The target was the chemotaxis protein CheW from Zooshikella, possibly a single domain of it. The site lay mostly on strands, where the nonpolar Leu6, Val25, Val91 and Ile94 sat near the acidic Asp92 and Glu93, with loops contributing Ile22, Tyr28, Val70, Asp71 and Lys125. The binder was a 126-residue nanobody, numbered sequentially rather than by an antibody scheme. All structures and binding effects here were computed, and none was measured.

Target sequence: MDKQYLCFHLNGEYFVHSVSSIREVMPYLEPTPVPGSPDIVEGVLNIRGNVVSIISAQKLFNLNKSQTSVDSCIIIFDSQSDLYGLSVDAVDEIVTFNQSKMHVSEAENDLSKSPFIRGTVKHSKGLLIIVDFMNLLVIEQNTLRGG

Starting nanobody, the first lead: QVQLQESGGGLVAAGGSLRLSCAASGNTRSIFQMGWYRQAPGKERELVASITRIGSTYYADSVKGRFTISRDNAKNTVYLAMASLKPEDTAVYYCAAMDFKLKPPELLKEEDYDYWGQGTQVTVSS

Co-folded model of the target and the binder:
Amino acid sequence: MDKQYLCFHLNGEYFVHSVSSIREVMPYLEPTPVPGSPDIVEGVLNIRGNVVSIISAQKLFNLNKSQTSVDSCIIIFDSQSDLYGLSVDAVDEIVTFNQSKMHVSEAENDLSKSPFIRGTVKHSKGLLIIVDFMNLLVIEQNTLRGG
Amino acid sequence: QVQLQESGGGLVAAGGSLRLSCAASGNTRSIFQMGWYRQAPGKERELVASITRIGSTYYADSVKGRFTISRDNAKNTVYLAMASLKPEDTAVYYCAAMDFKLKPPELLKEEDYDYWGQGTQVTVSS
């Protein structure tokens, strides 16, 4: 069964995430830092009355090389209990592929060892790295509460 | 608040070439996709080509291989290079733009475009 994924860029690589948990994509805005927050948390933004924590995807993957640019974006994820944002280098478009075409054999890559990496798929756009950030809110909540 | 201004339309002989420009102003950072529609006399408006903010393109089958969409991010301008023009390409060409939509490009419809220019006439003589 074909599913839809949002394609985005980190450090020159194409990443995809299922659209089912994505509420919106917006141009990057500088978040307000929160004292005492973890390094991966850039800060917070008020998005139509909701205070939303903004997490750096680059720092989440320990990639520290990219500068914020005019192409930088925030992907807003909607979990059952809260909203959070993920800052990325750029957002491209929605792509469609069947999950059965995914390859999970890239265990020797540092990115493939991440708890968020699900696999890769070859697509007309190139090699796409499939990620699932749905556990990210749990990790972020525990980190913010000291847990 | 995005404003779009087309230019570059005109009269051209069959087999000729023409380049349309669309300059965007206002809150242009909110634009994720721009494109060109056209409307021939007595016909419905149809998508010609579109381009995302990082350069992914889509073309209607009737123009593939003859038309090229491109963008200049520094000028907030999108171009449509039209080659091998045919009388059937005669139409008013409209620039259009949209905020990000959670749809694949091939499923985007006219109703998804948020901002429209006034149009520029392209006439291809036989």

The first mutant combined Phe32→Val in the binder's CDR1 with Arg53→His in CDR2. Phe32 had rested on the target's Val25, Pro27 and Cys73, and Arg53 had hydrogen-bonded to its Val70 backbone. My guess from the prediction was that the pair greatly weakened binding. No reliable pose emerged, perhaps because both shorter side chains fell short of their partners.

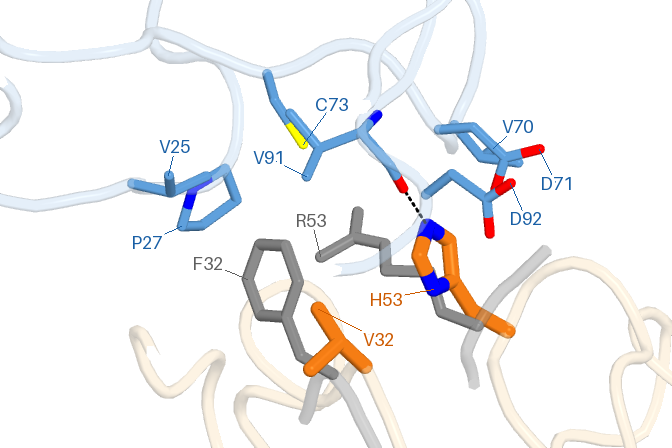
Phe32→Val and Arg53→His near target Val25, Pro27 and Val70, with old side chains gray, new ones orange and target residues blue. These views use one predicted model apiece and draw its polar contacts as dashes; the discussion ignores those that don't recur across predictions.

Next came Arg29→Trp in CDR1 and Ile54→Glu in CDR2. Arg29 had hydrogen-bonded to the backbone of target Tyr28, while Ile54 lay against His9 and Asp92. This variant was a drop, predicted to bind far worse. Its placement was uncertain, but glutamate beside the target's Asp92 suggested charge repulsion.

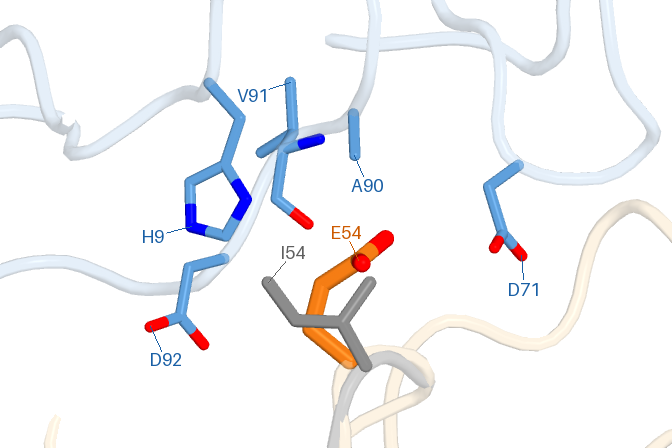
Ile54→Glu beside target His9, Asp71 and Asp92.

Pro104→Trp and Leu107→Trp both fell in CDR3, where the proline had sat on target Gln4 and Ile94 and the leucine had grazed Gln4. Predicted binding under these changes was badly impaired. The model could not settle on a complex, and the bulky rings may have disrupted a close fit that proline's rigidity supported.

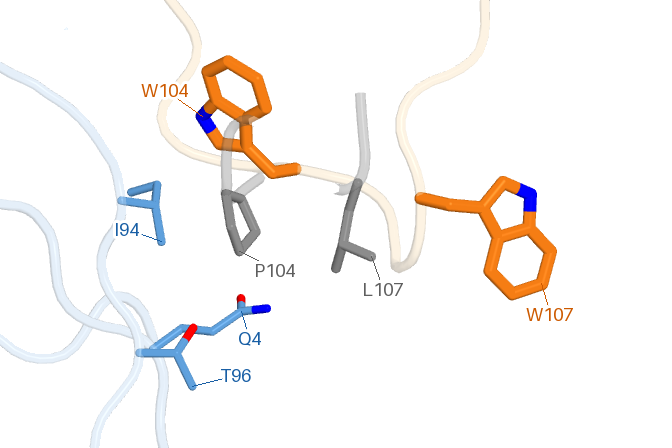
Pro104→Trp and Leu107→Trp near target Gln4, Ile94 and Thr96.

Arg29→Trp was then paired with Thr52→Gly in CDR2, replacing residues that hydrogen-bonded to the target's Tyr28 backbone and Asp92, respectively. The changes hurt predicted binding, though less severely than the earlier pairs. With no dependable pose, the loss of those polar contacts was only a plausible explanation.

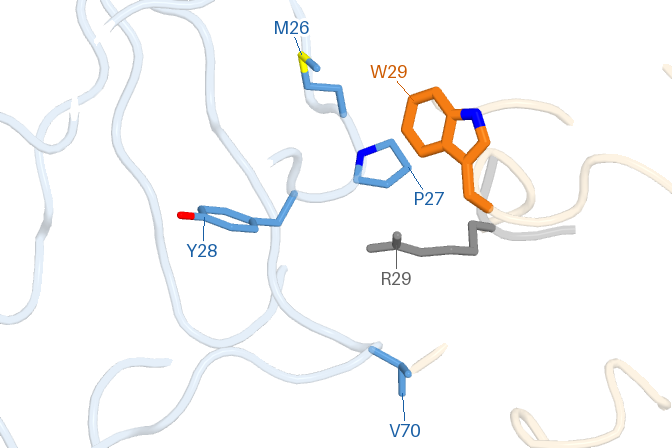
Arg29→Trp near target Pro27, Tyr28 and Val70.

Another mutant joined Ser30→Asp in CDR1 to Ser56→Gly in CDR2. Ser30 had only brushed target Pro27, whereas Ser56 hydrogen-bonded to Asp92 and Lys125. I read the prediction as much weaker binding. The docking was unresolved, but glycine had no side chain to offer Asp92, and the added negative charge may have suited this acidic site poorly.

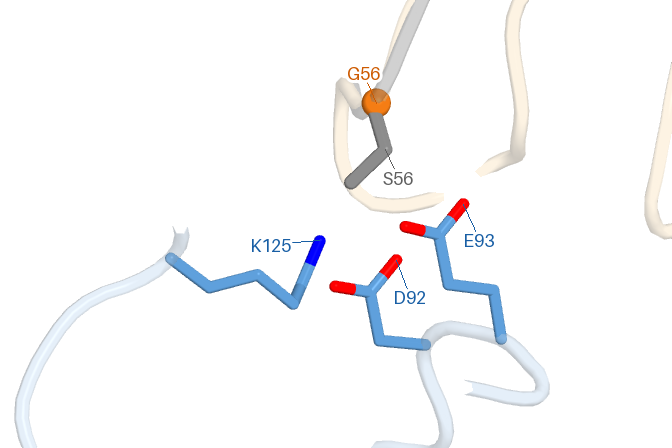
Ser56→Gly beside target Asp92, Glu93 and Lys125.

In CDR3, Phe100→Gly was combined with Leu102→Lys. Phe100 had nestled among the target's Leu6, Val25, Val91 and Ile94, and Leu102 had skimmed Gln4, Ile22, Arg23 and Ile94. The variant was dropped, with far poorer computed binding and no credible pose. Removing the ring probably left the hydrophobic patch uncovered, and lysine may have brought an unwelcome charge to its edge.

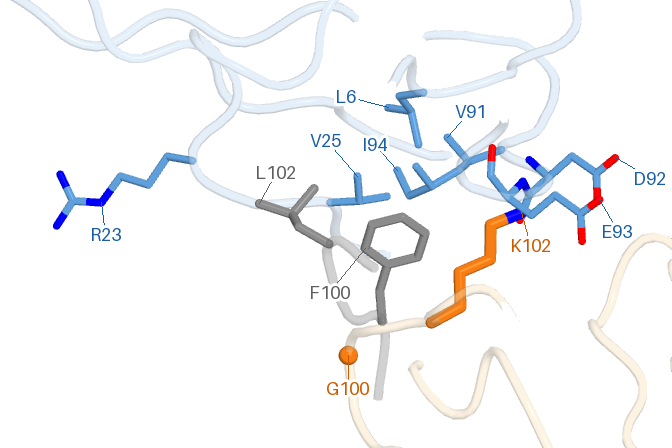
Phe100→Gly and Leu102→Lys near target Leu6, Arg23, Val25 and Ile94.

Phe32→His came with Lys103→Ile in CDR3. Phe32 had covered target Val25, Pro27 and Cys73, while Lys103 made only glancing contact with Ile94. Predicted binding was improved, and this mutant became the current lead. His32 lay against Asp92 and hydrogen-bonded to its backbone, while Ile103 remained peripheral. A ring able to form hydrogen bonds, which neither phenylalanine nor valine provided, seemed the likelier source of the gain, although the changes were not separated.

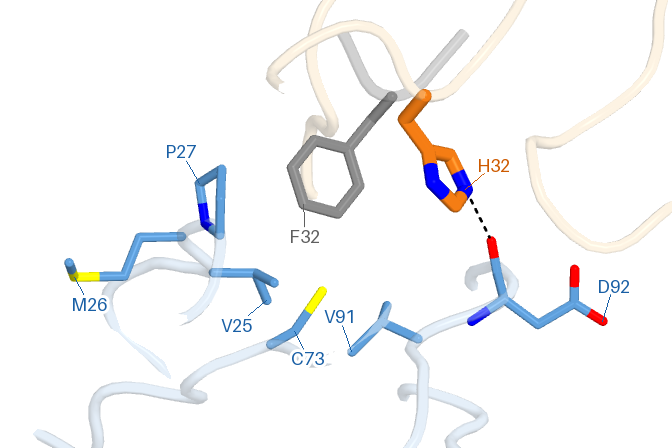
Phe32→His among target Val25, Pro27, Val91 and Asp92.

Pro104→Ile and Pro105→Lys replaced adjacent CDR3 prolines, the first resting on target Gln4 and Ile94 and the second on Glu93. These changes sharply hurt modelled binding, and no clear arrangement was found. Lysine might have complemented Glu93, but losing both prolines probably loosened the loop.

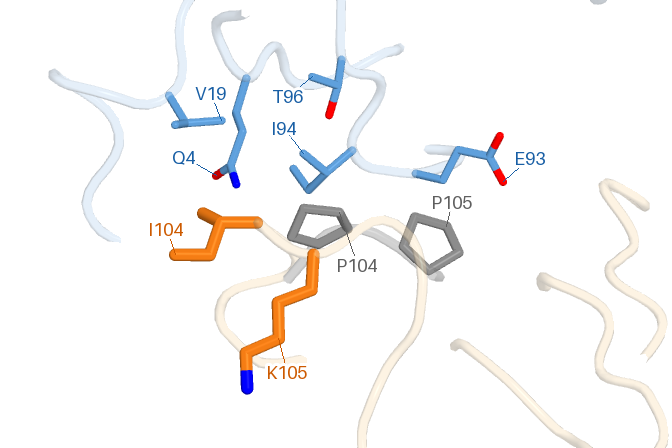
Pro104→Ile and Pro105→Lys near target Gln4, Glu93 and Ile94.

Ser30→Trp in CDR1 and Lys101→Gly in CDR3 altered residues that had just grazed target Pro27 and Ile94, respectively. My guess, following the model, was that they weakened binding severely. No trustworthy pose resulted, and such faint original contacts did not explain the loss. Crowding by tryptophan or extra flexibility from glycine were possibilities.

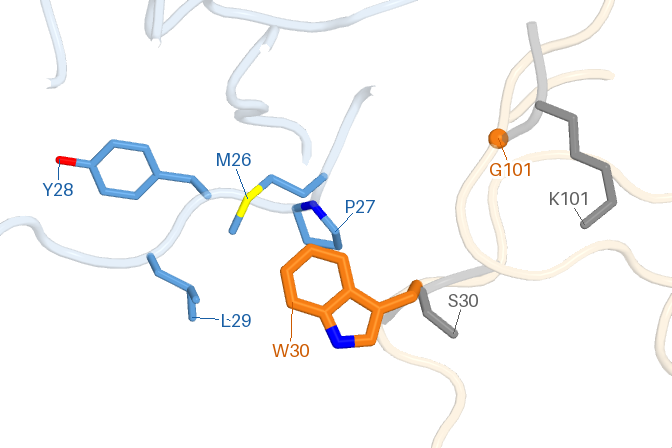
Ser30→Trp and Lys101→Gly, with target Met26, Pro27 and Tyr28.

The next mutant carried Tyr58→Asn in CDR2 and Asp99→Pro in CDR3. In the current lead, Tyr58 leaned on and hydrogen-bonded to target Glu93, while Asp99 had no lasting target contact. This variant was a keeper, predicted to bind better, and it took over as the lead. Neither new residue touched the target consistently, so contacts did not account for the gain. Proline may have stiffened the loop just before Phe100, or shedding a negative charge may have helped.

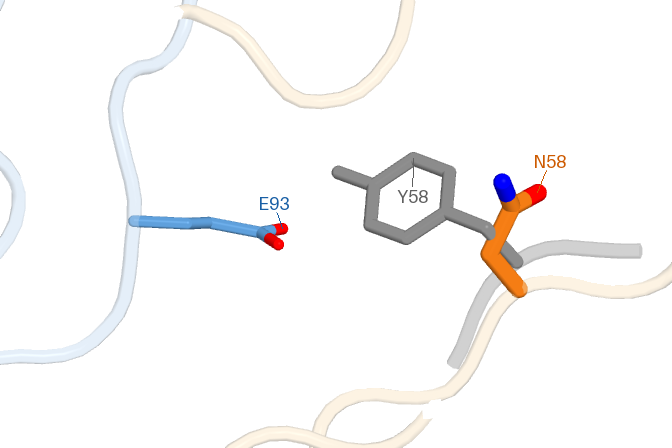
Tyr58→Asn beside target Glu93.

Thr52→Val and Phe100→Asn followed. Thr52 had hydrogen-bonded to target Asp92, and Phe100 had covered Leu6, Val25, Val91 and Ile94. Computed binding under this pair was heavily impaired, with no convincing complex. Valine lacked threonine's hydroxyl, and asparagine, like glycine before it, seemed a poor substitute for a large nonpolar ring.

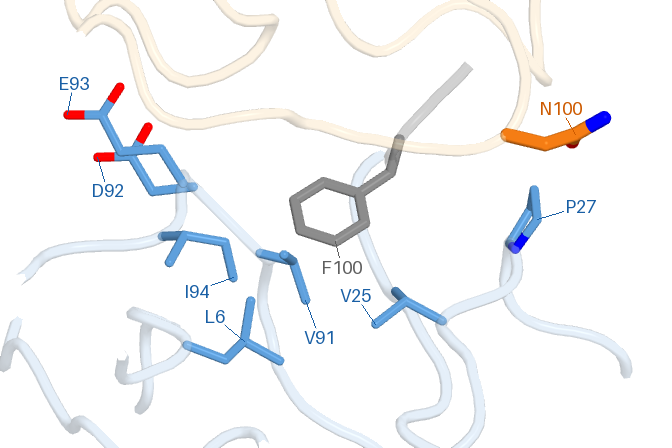
Phe100→Asn near target Leu6, Val25, Val91 and Ile94.

Ser56→Tyr and Leu102→Tyr were tried together. Ser56 had hydrogen-bonded to target Asp92 and Lys125, and Leu102 by now rested on Ile22. The changes hurt predicted binding substantially. The nanobody could not be placed with confidence, perhaps because a rigid aromatic ring fitted poorly at one or both positions.

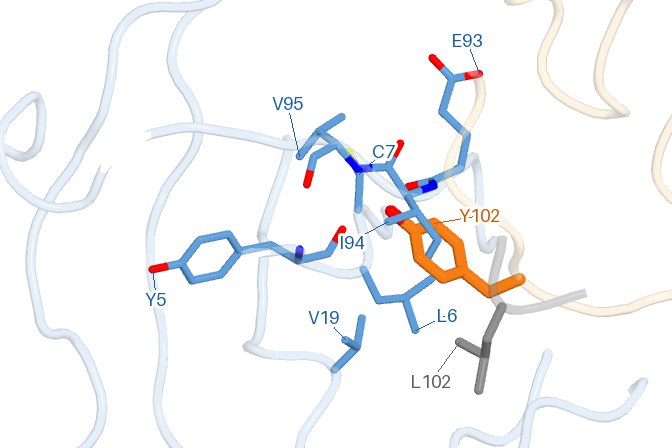
Leu102→Tyr near target Leu6, Val19 and Ile94.

Arg29→Trp returned alongside Leu102→Val. In the current lead, Arg29 hydrogen-bonded to the target's Val70 backbone, and Leu102 contacted Ile22. I took the prediction to mean far weaker binding, and the pose was again indeterminate. Every mutant with Trp29 had lost ground, suggesting that arginine's flexible reach to backbone groups mattered, though the change was never tested alone.

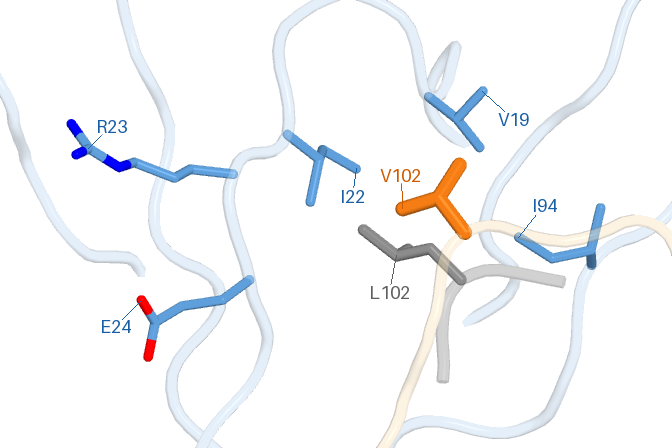
Leu102→Val near target Val19, Ile22 and Ile94.

Arg53→Ala was combined with Leu102→Asn. Arg53 now formed a salt bridge with target Asp71, while Leu102 lay against Ile22. This variant was another drop, expected to bind much worse. No firm pose was available, but alanine could not keep the charge pair, and asparagine likely matched the nonpolar Ile22 poorly.

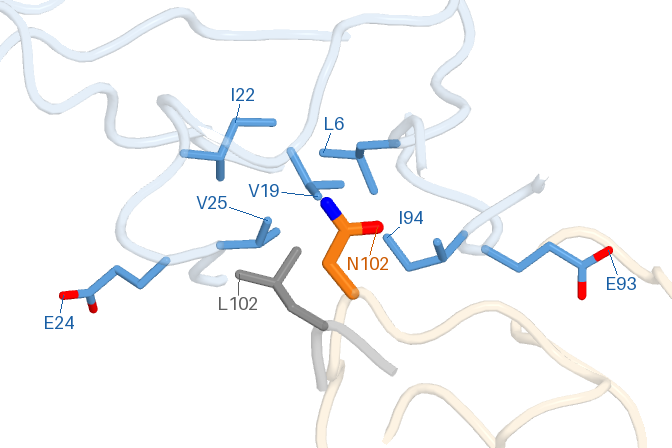
Leu102→Asn near target Leu6, Ile22 and Ile94.

Ser56→Arg came with Leu107→Asp. Ser56 had hydrogen-bonded to target Asp92 and Lys125, and Leu107 had lightly touched Gln4. Predicted binding was improved, making this the current lead. Arg56 lay against Asp92 and Lys125 and formed a salt bridge with Asp92, despite the nearby positive charge of Lys125. Asp107 made no persistent contact. Elsewhere, Phe100 gained contact with Glu93, while the binder lost His32's packing on Asp92, Thr52's hydrogen bond to it and Ile54's contact with His9. The salt bridge, which neither glycine nor tyrosine could offer, plausibly outweighed those losses, although Asp107 may have contributed.

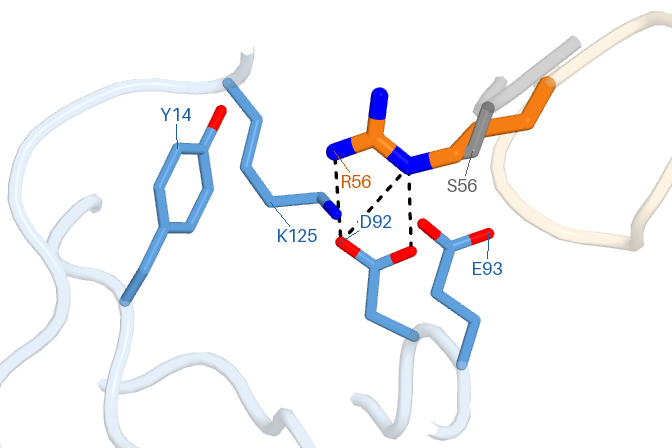
Ser56→Arg beside target Asp92, Glu93 and Lys125.

Ile54→Arg was paired with Leu102→Ile. Ile54 had rested on target Asp92, and Leu102 on Ile22 and Ile94. The changes hurt predicted binding badly. Arg54 lay along His9, Ala90 and Asp92 and formed a salt bridge with Asp71, while Ile102 kept leucine's partners and added Val19. Arg56, however, left Asp92 for a salt bridge with Glu93. The neighbouring arginines may have competed, so that the new contacts came at the cost of a more valuable one.

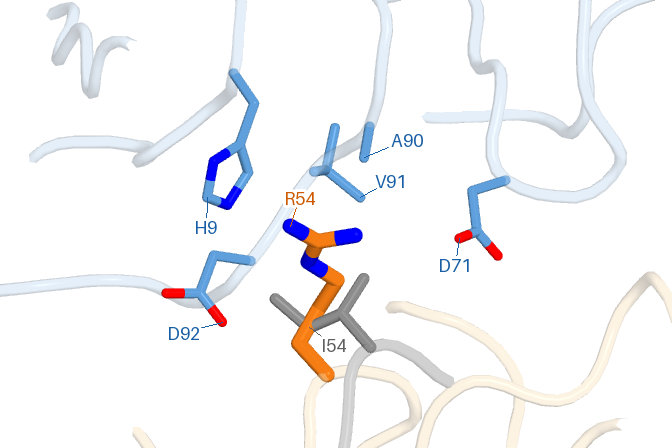
Ile54→Arg near target His9, Asp71, Ala90 and Asp92.

The best design was therefore the lead carrying Phe32→His, Ser56→Arg, Tyr58→Asn, Asp99→Pro, Lys103→Ile and Leu107→Asp. It was predicted to bind far better than the starting nanobody, with a confidently modelled interface.

Final sequence: QVQLQESGGGLVAAGGSLRLSCAASGNTRSIHQMGWYRQAPGKERELVASITRIGRTNYADSVKGRFTISRDNAKNTVYLAMASLKPEDTAVYYCAAMPFKLIPPEDLKEEDYDYWGQGTQVTVSS

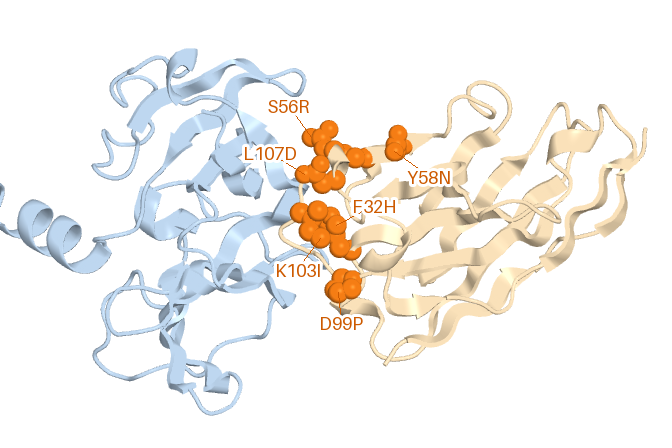
The whole final complex, with the target pale blue, the binder pale orange and side chains that differ from the start as orange spheres.

Because changes always came in pairs, preferences at single positions remained inferences. The predictions favored a hydrophobic CDR3 anchor, with Phe100 on the target's Leu6, Val25, Val91 and Ile94, Leu102 on Ile22 and Ile94, and rigid prolines at 104 and 105 against Gln4, Ile94 and Glu93. Around it they favored Arg56 paired with target Asp92, Arg53 paired with Asp71, and backbone hydrogen bonds from His32 to Asp92 and from Arg29 to Tyr28, with an uncharged Ile54 beside Asp92. They disfavored mutants that made position 100 small or polar, replaced Leu102 or those prolines, put either charge at 54, or introduced tryptophan or glycine along the interface.